The target is the ribonuclease P protein component from Eubacteriales.

Target sequence: MSEFITLKDNRDFSRLYRRGKSFVSPVLVTYVIKNKSDNLRFGITTGKKVGKAVKRTRARRVIRAAYYQLYNDLKPGYDFVFVARSKTPFVKSQKVYDAMKNHLESAGVLKK

Starting nanobody, numbered sequentially along its chain: QVQLQESGGGLVQPGGSLRLSCAASGFTYKYYQDSWVRQAPGEGREWVSFIIEFLGMIYYADSVKGRFTIARDNVKNTLYLLMDSLKSDDTAVYYCAKRVATSTPDSPIYWGQGTQVTVSS

All structures and binding effects here are computed predictions, not measurements.

## Mutant 1: R99Y

How does R99Y affect the binder's recognition of the target?

Prediction: Recognition suffers badly, so the starting design remains the template. In CDR3, R99 hydrogen-bonds to the backbone of target Y17 and R18. Tyrosine probably cannot reproduce these bonds, and the mutant has no reliable modelled pose.

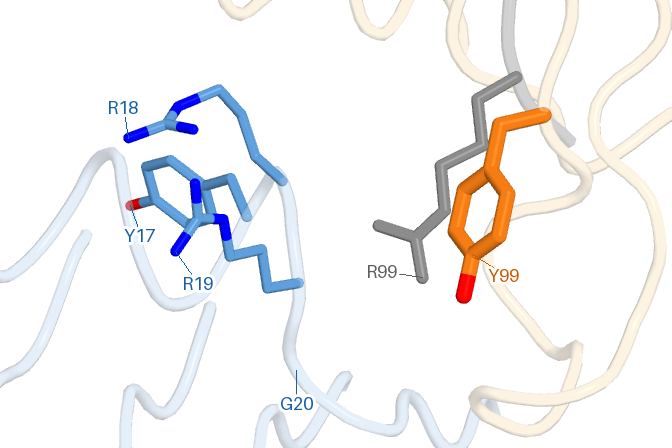
R99Y is shown with target Y17, R18, R19 and G20, with the old side chain gray, the new one orange and target residues blue. Only one of the repeated predictions is pictured each time, with dashes for its possible hydrogen bonds; the text goes by what most predictions agree on, which may be fewer bonds.

## Mutant 2: R99E

Does the R99E mutant lose or gain affinity relative to the template?

Prediction: It loses much of its modelled affinity and cannot be placed with confidence. Glutamate has no hydrogen to donate to backbone carbonyls, which may matter more than its attraction to nearby target arginines.

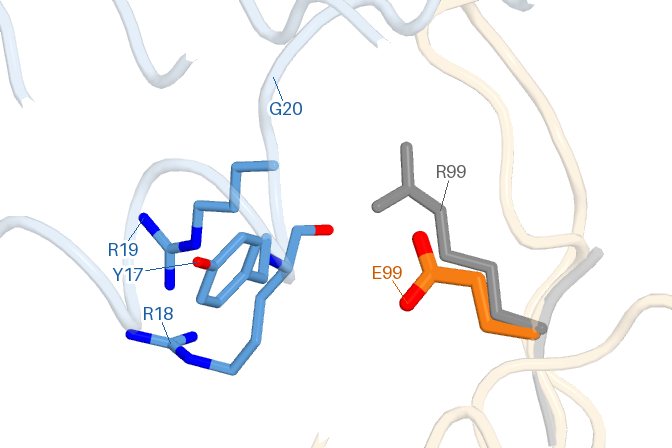
R99E is laid onto the template's pose beside target Y17, R18, R19 and G20.

## Mutant 3: R99W

Does R99W reduce the binder's affinity for the target?

Prediction: Yes, computed affinity falls sharply, and no dependable pose emerges. Tryptophan can donate a hydrogen bond, but its rigid ring presumably cannot reach the target backbone as flexible arginine does.

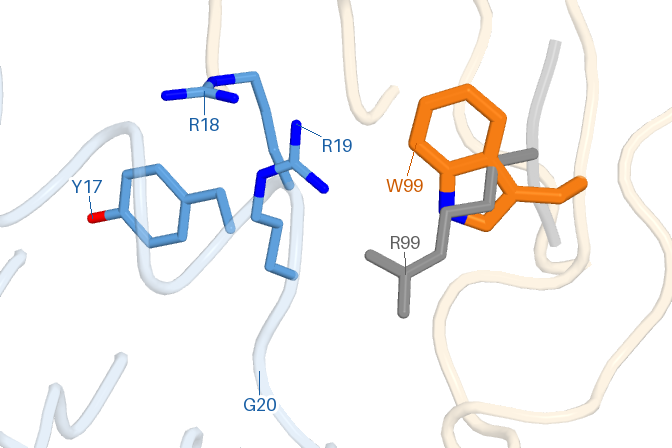
R99W appears with target Y17, R18, R19 and G20.

## Mutant 4: I52R

What does I52R do to recognition of the target?

Prediction: Recognition suffers greatly. I52, in CDR2, rests against target Y17, whereas the mutant finds no convincing fit. A long, charged side chain is probably a poor substitute for a compact hydrophobic one beside this ring.

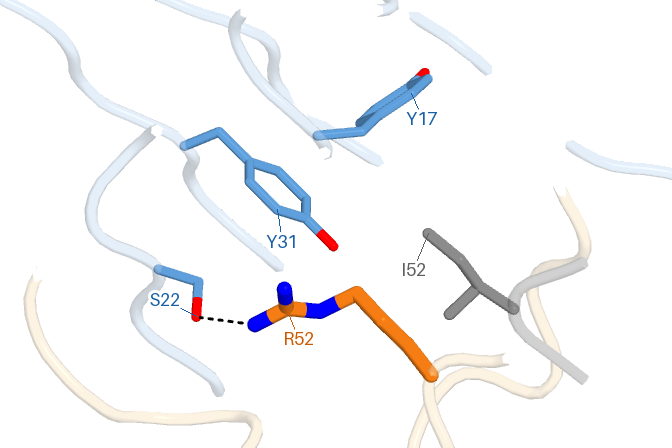
I52R appears with target Y17, S22 and Y31.

## Mutant 5: R99F

Is affinity gained or lost with R99F?

Prediction: A large loss is expected, and the binder's placement becomes uncertain. Phenylalanine's side chain cannot replace the hydrogen bonds to target Y17 and R18, again suggesting that this position needs a flexible, positively charged donor.

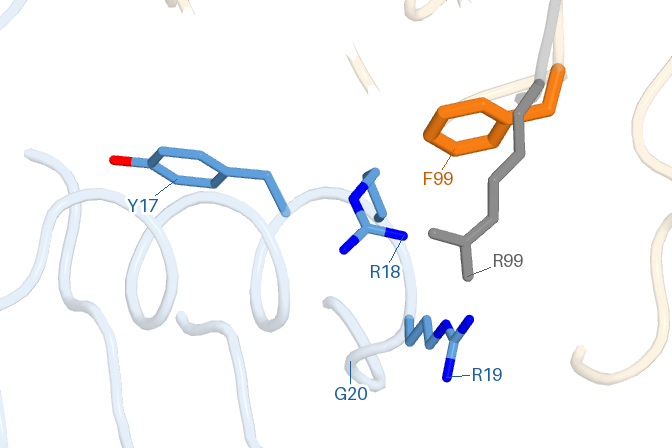
R99F is laid onto the template's pose beside target Y17, R18, R19 and G20.

## Mutant 6: Q33E, M57L, R99K

Do Q33E, M57L and R99K together reduce affinity?

Prediction: No, modelled affinity seems steady, and the template stays. In CDR1, E33 only grazes target Y17 and R18, like glutamine. In CDR2, L57 preserves methionine's packing against target Y17, T45 and V83. K99 keeps the bond to the target backbone at R18, though not at Y17. Elsewhere, binder S103 gains a backbone bond with target S22, while binder Y59 loses its bond to target N10. Lysine's resemblance to arginine may explain the tolerance, but the replacements' effects cannot be separated.

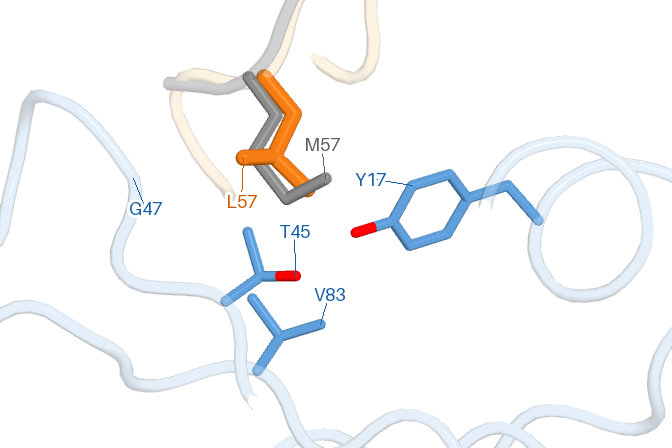
M57L appears with target Y17, T45, G47 and V83.

## Mutant 7: F54E

How does recognition respond to F54E?

Prediction: Recognition suffers. Both residues at this CDR2 position merely brush target K49 and R85, so direct contacts explain little. However, binder F50, I52 and M57 lose their packing against target S14, Y17 and T45, respectively, hinting that the ring helps seat the loop.

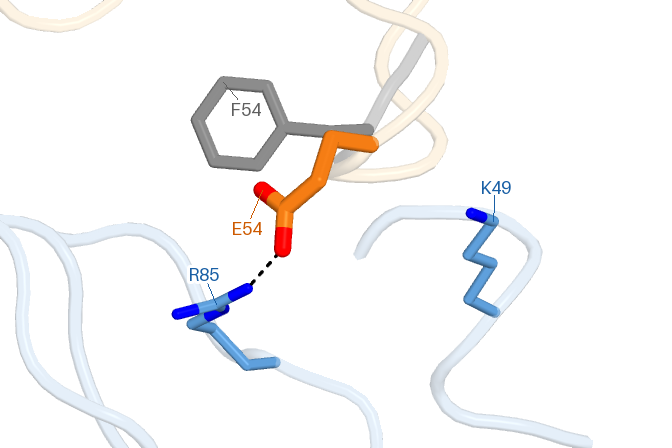
F54E appears with target K49 and R85.

## Mutant 8: L55D

Does L55D gain or lose affinity against the template?

Prediction: It loses computed affinity. In CDR2, L55 lies against target V29 and V83. Aspartate instead contacts target K49, forms a salt bridge with R85 and bonds to the backbone of S86. Binder G56 also loses its backbone bond with target K48. The new polar contacts apparently do not repay leaving the hydrophobic patch.

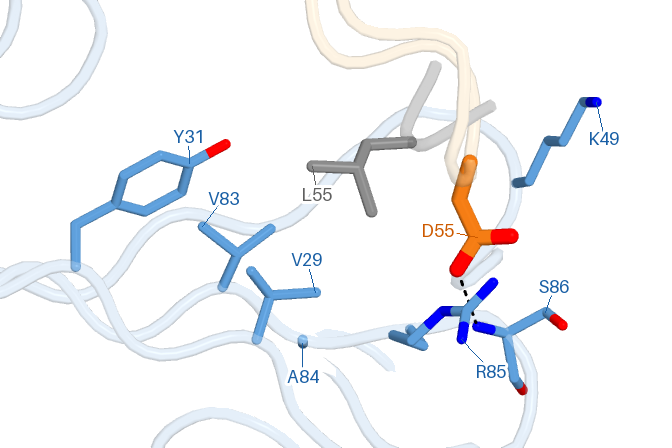
L55D appears with target V29, Y31, K49, V83, A84, R85 and S86.

## Mutant 9: Q33V, R99E, T102Y

Does combining Q33V, R99E and T102Y lower affinity?

Prediction: Yes, expected affinity drops steeply, leaving no trustworthy pose. In the template, Q33 skims target Y17 and R18, R99 bonds to their backbone, and T102 in CDR3 leans on target V24. R99E alone is severely damaging, so this says little about the other two replacements.

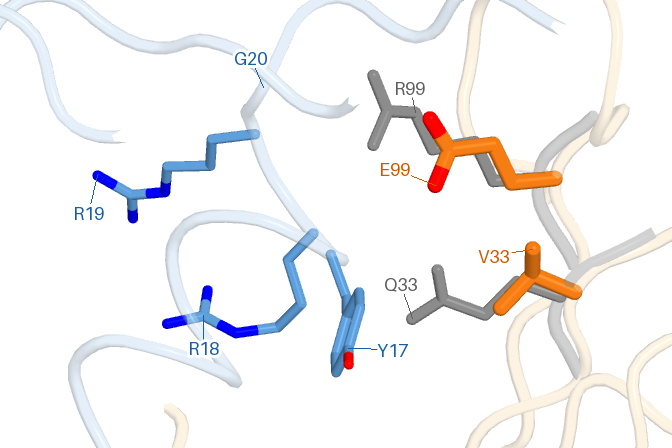
R99E and Q33V are laid onto the template's pose beside target Y17, R18, R19 and G20.

## Mutant 10: F50Y

What is the effect of F50Y on recognition?

Prediction: Recognition suffers. F50, in CDR2, sits against target helix residues S14, Y17 and R18. Tyrosine keeps the latter two contacts and hydrogen-bonds to S14, but binder Y59, Y60 and D62 all lose their bonds to target N10. Accommodating the hydroxyl may shift the binder along the helix.

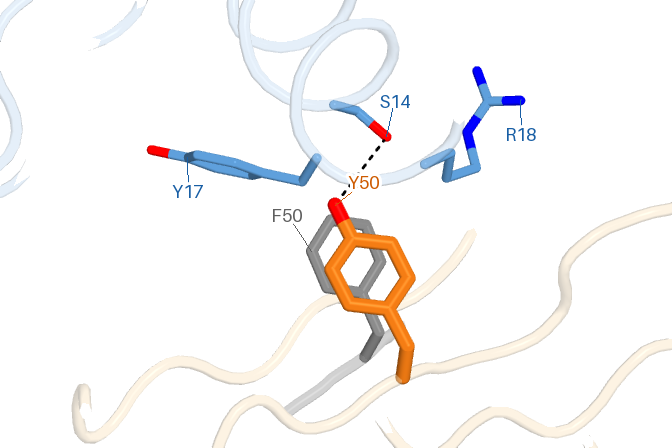
F50Y appears with target S14, Y17 and R18.

## Mutant 11: F54S

Does the F54S mutant gain or lose affinity?

Prediction: It loses modelled affinity heavily and has no credible bound arrangement. The faint contacts of F54 with target K49 and R85 do not explain this. Since glutamate also does harm here, hydrophobic bulk seems to matter.

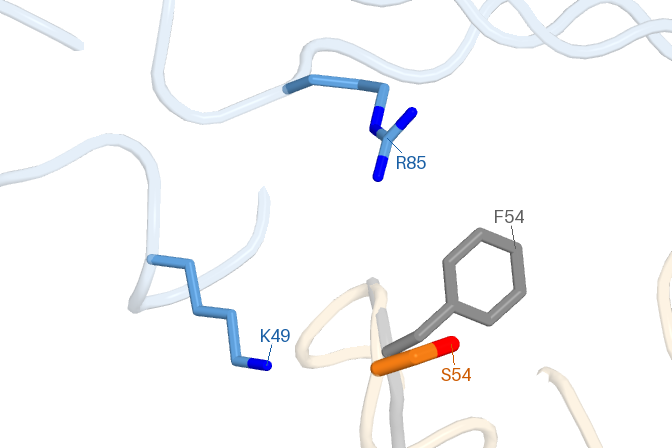
F54S appears with target K49 and R85.

## Mutant 12: S107N

Does S107N reduce affinity for the target?

Prediction: No, computed affinity increases, and this mutant becomes the template. S107, in CDR3, has no lasting target contact. Asparagine touches target K21 and hydrogen-bonds to both the backbone and side chain of S22. Its longer reach probably secures this strand, outweighing the bonds lost to target N10 and K48. Binder Y31 also gains packing against target V24.

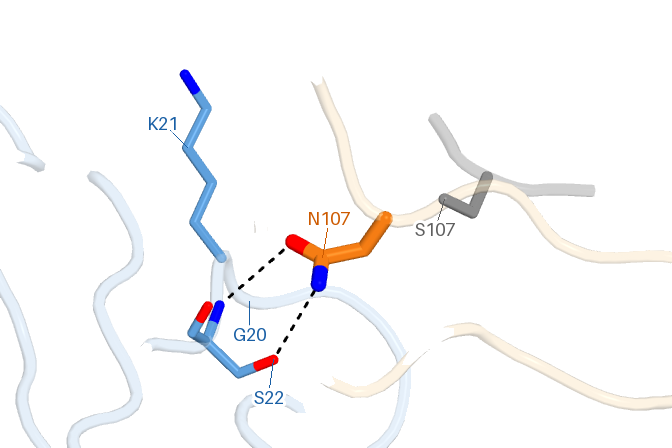
S107N appears with target G20, K21 and S22.

## Mutant 13: P105G

How does P105G change recognition?

Prediction: Recognition improves, and P105G joins S107N in the template. Before the replacement, P105 in CDR3 makes no persistent contact, and glycine only skims target K21, S22 and F23. The benefit is probably indirect, with a freer loop letting binder T102 form its new backbone bond with target V24. Binder Q33 also bonds to the backbone of target Y17, while binder R99 gives up contacts with target R18 and R19.

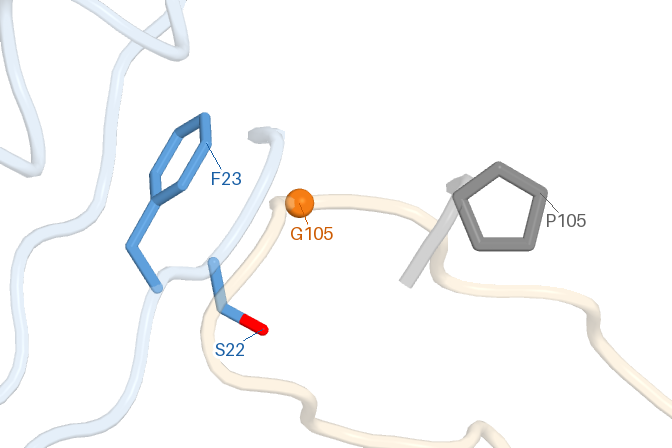
P105G appears with target S22 and F23, with the old binder laid onto the new pose.

## Mutant 14: Q33M

Is affinity lost or gained with Q33M?

Prediction: Neither gain nor loss is expected, so the template is unchanged. Methionine trades glutamine's bond to the backbone of target Y17 for packing against Y17 and R18. Binder R99 takes up a bond to that backbone, which may help balance the exchange.

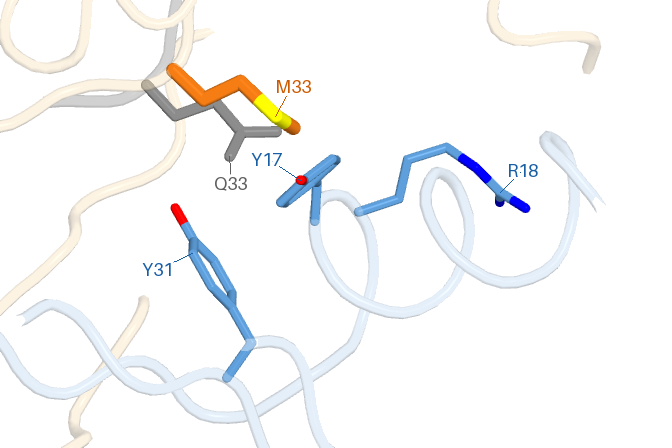
Q33M appears with target Y17, R18 and Y31.

## Mutant 15: N107W

Does N107W weaken binding?

Prediction: No, modelled affinity seems steady, and the template keeps N107. Tryptophan still lies against target S22 and bonds to its backbone. The bond to that serine's side chain disappears, as does the one between binder T102 and target V24, but added packing against target N10 and S14 may compensate.

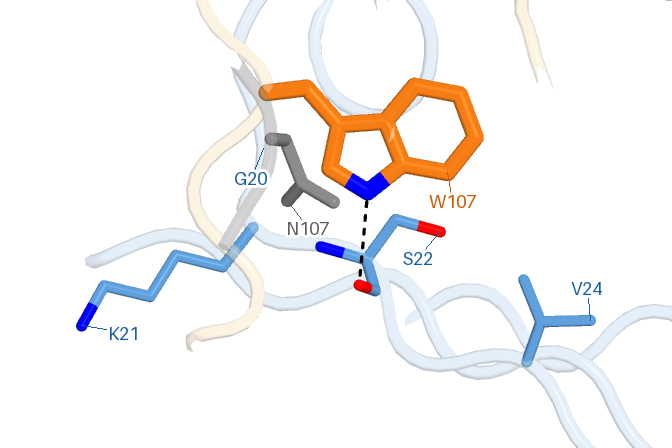
N107W appears with target G20, K21, S22 and V24.

## Mutant 16: Q33M, Y59F, A101L

How do Q33M, Y59F and A101L together affect recognition?

Prediction: Recognition improves, and all three enter the template. M33 exchanges the bond to target Y17 for packing against R18. In CDR2, Y59 contacts target S14, whereas F59 spreads across N10, S14 and Y17. In CDR3, L101 remains at the fringe, near target S22, V24 and Y31. The binder's own Y31 gains a bond to target R85, while contacts with target K49 and T45 are lost. Better nonpolar packing on the helix is a plausible cause, but no single replacement can take the credit, and Q33M alone is neutral.

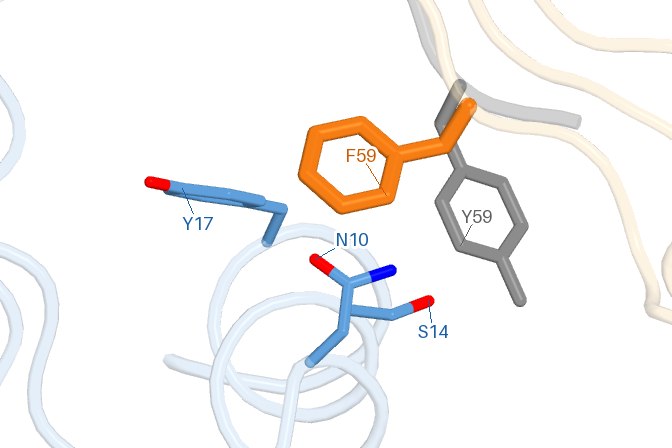
Y59F appears with target N10, S14 and Y17.

## The best design

The best design carries Q33M, Y59F, A101L, P105G and S107N. It has a confidently modelled interface and is predicted to bind far better than the start.

Final sequence: QVQLQESGGGLVQPGGSLRLSCAASGFTYKYYMDSWVRQAPGEGREWVSFIIEFLGMIFYADSVKGRFTIARDNVKNTLYLLMDSLKSDDTAVYYCAKRVLTSTGDNPIYWGQGTQVTVSS

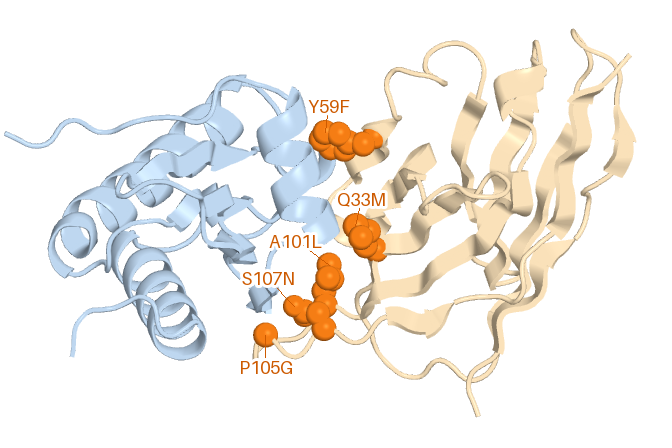
The final complex is shown with the target pale blue, the binder pale orange and side chains that differ from the start as orange spheres.

## What this target wants

The predictions favor hydrophobic and aromatic side chains against the target helix around Y17 and R18, supplied by binder M33, W47, F50, I52, M57 and F59. They also favor nonpolar bulk at binder F54 and L55, which in the best design cover target V24, V29, V83 and R85.

In CDR3, they favor hydrogen bonds to the target backbone from Y17 to V24. This suggests a long, positive donor at position 99, a donor that reaches target S22 at 107 (asparagine or tryptophan), and glycine at 105, which may help binder T102 pair with target V24.

The predictions disfavor aromatics or glutamate at binder position 99, arginine at 52, glutamate or serine at 54, aspartate at 55 and an added hydroxyl at 50. Although the site is rich in arginine and lysine, they favor preserving packing and backbone bonds over adding negative charge.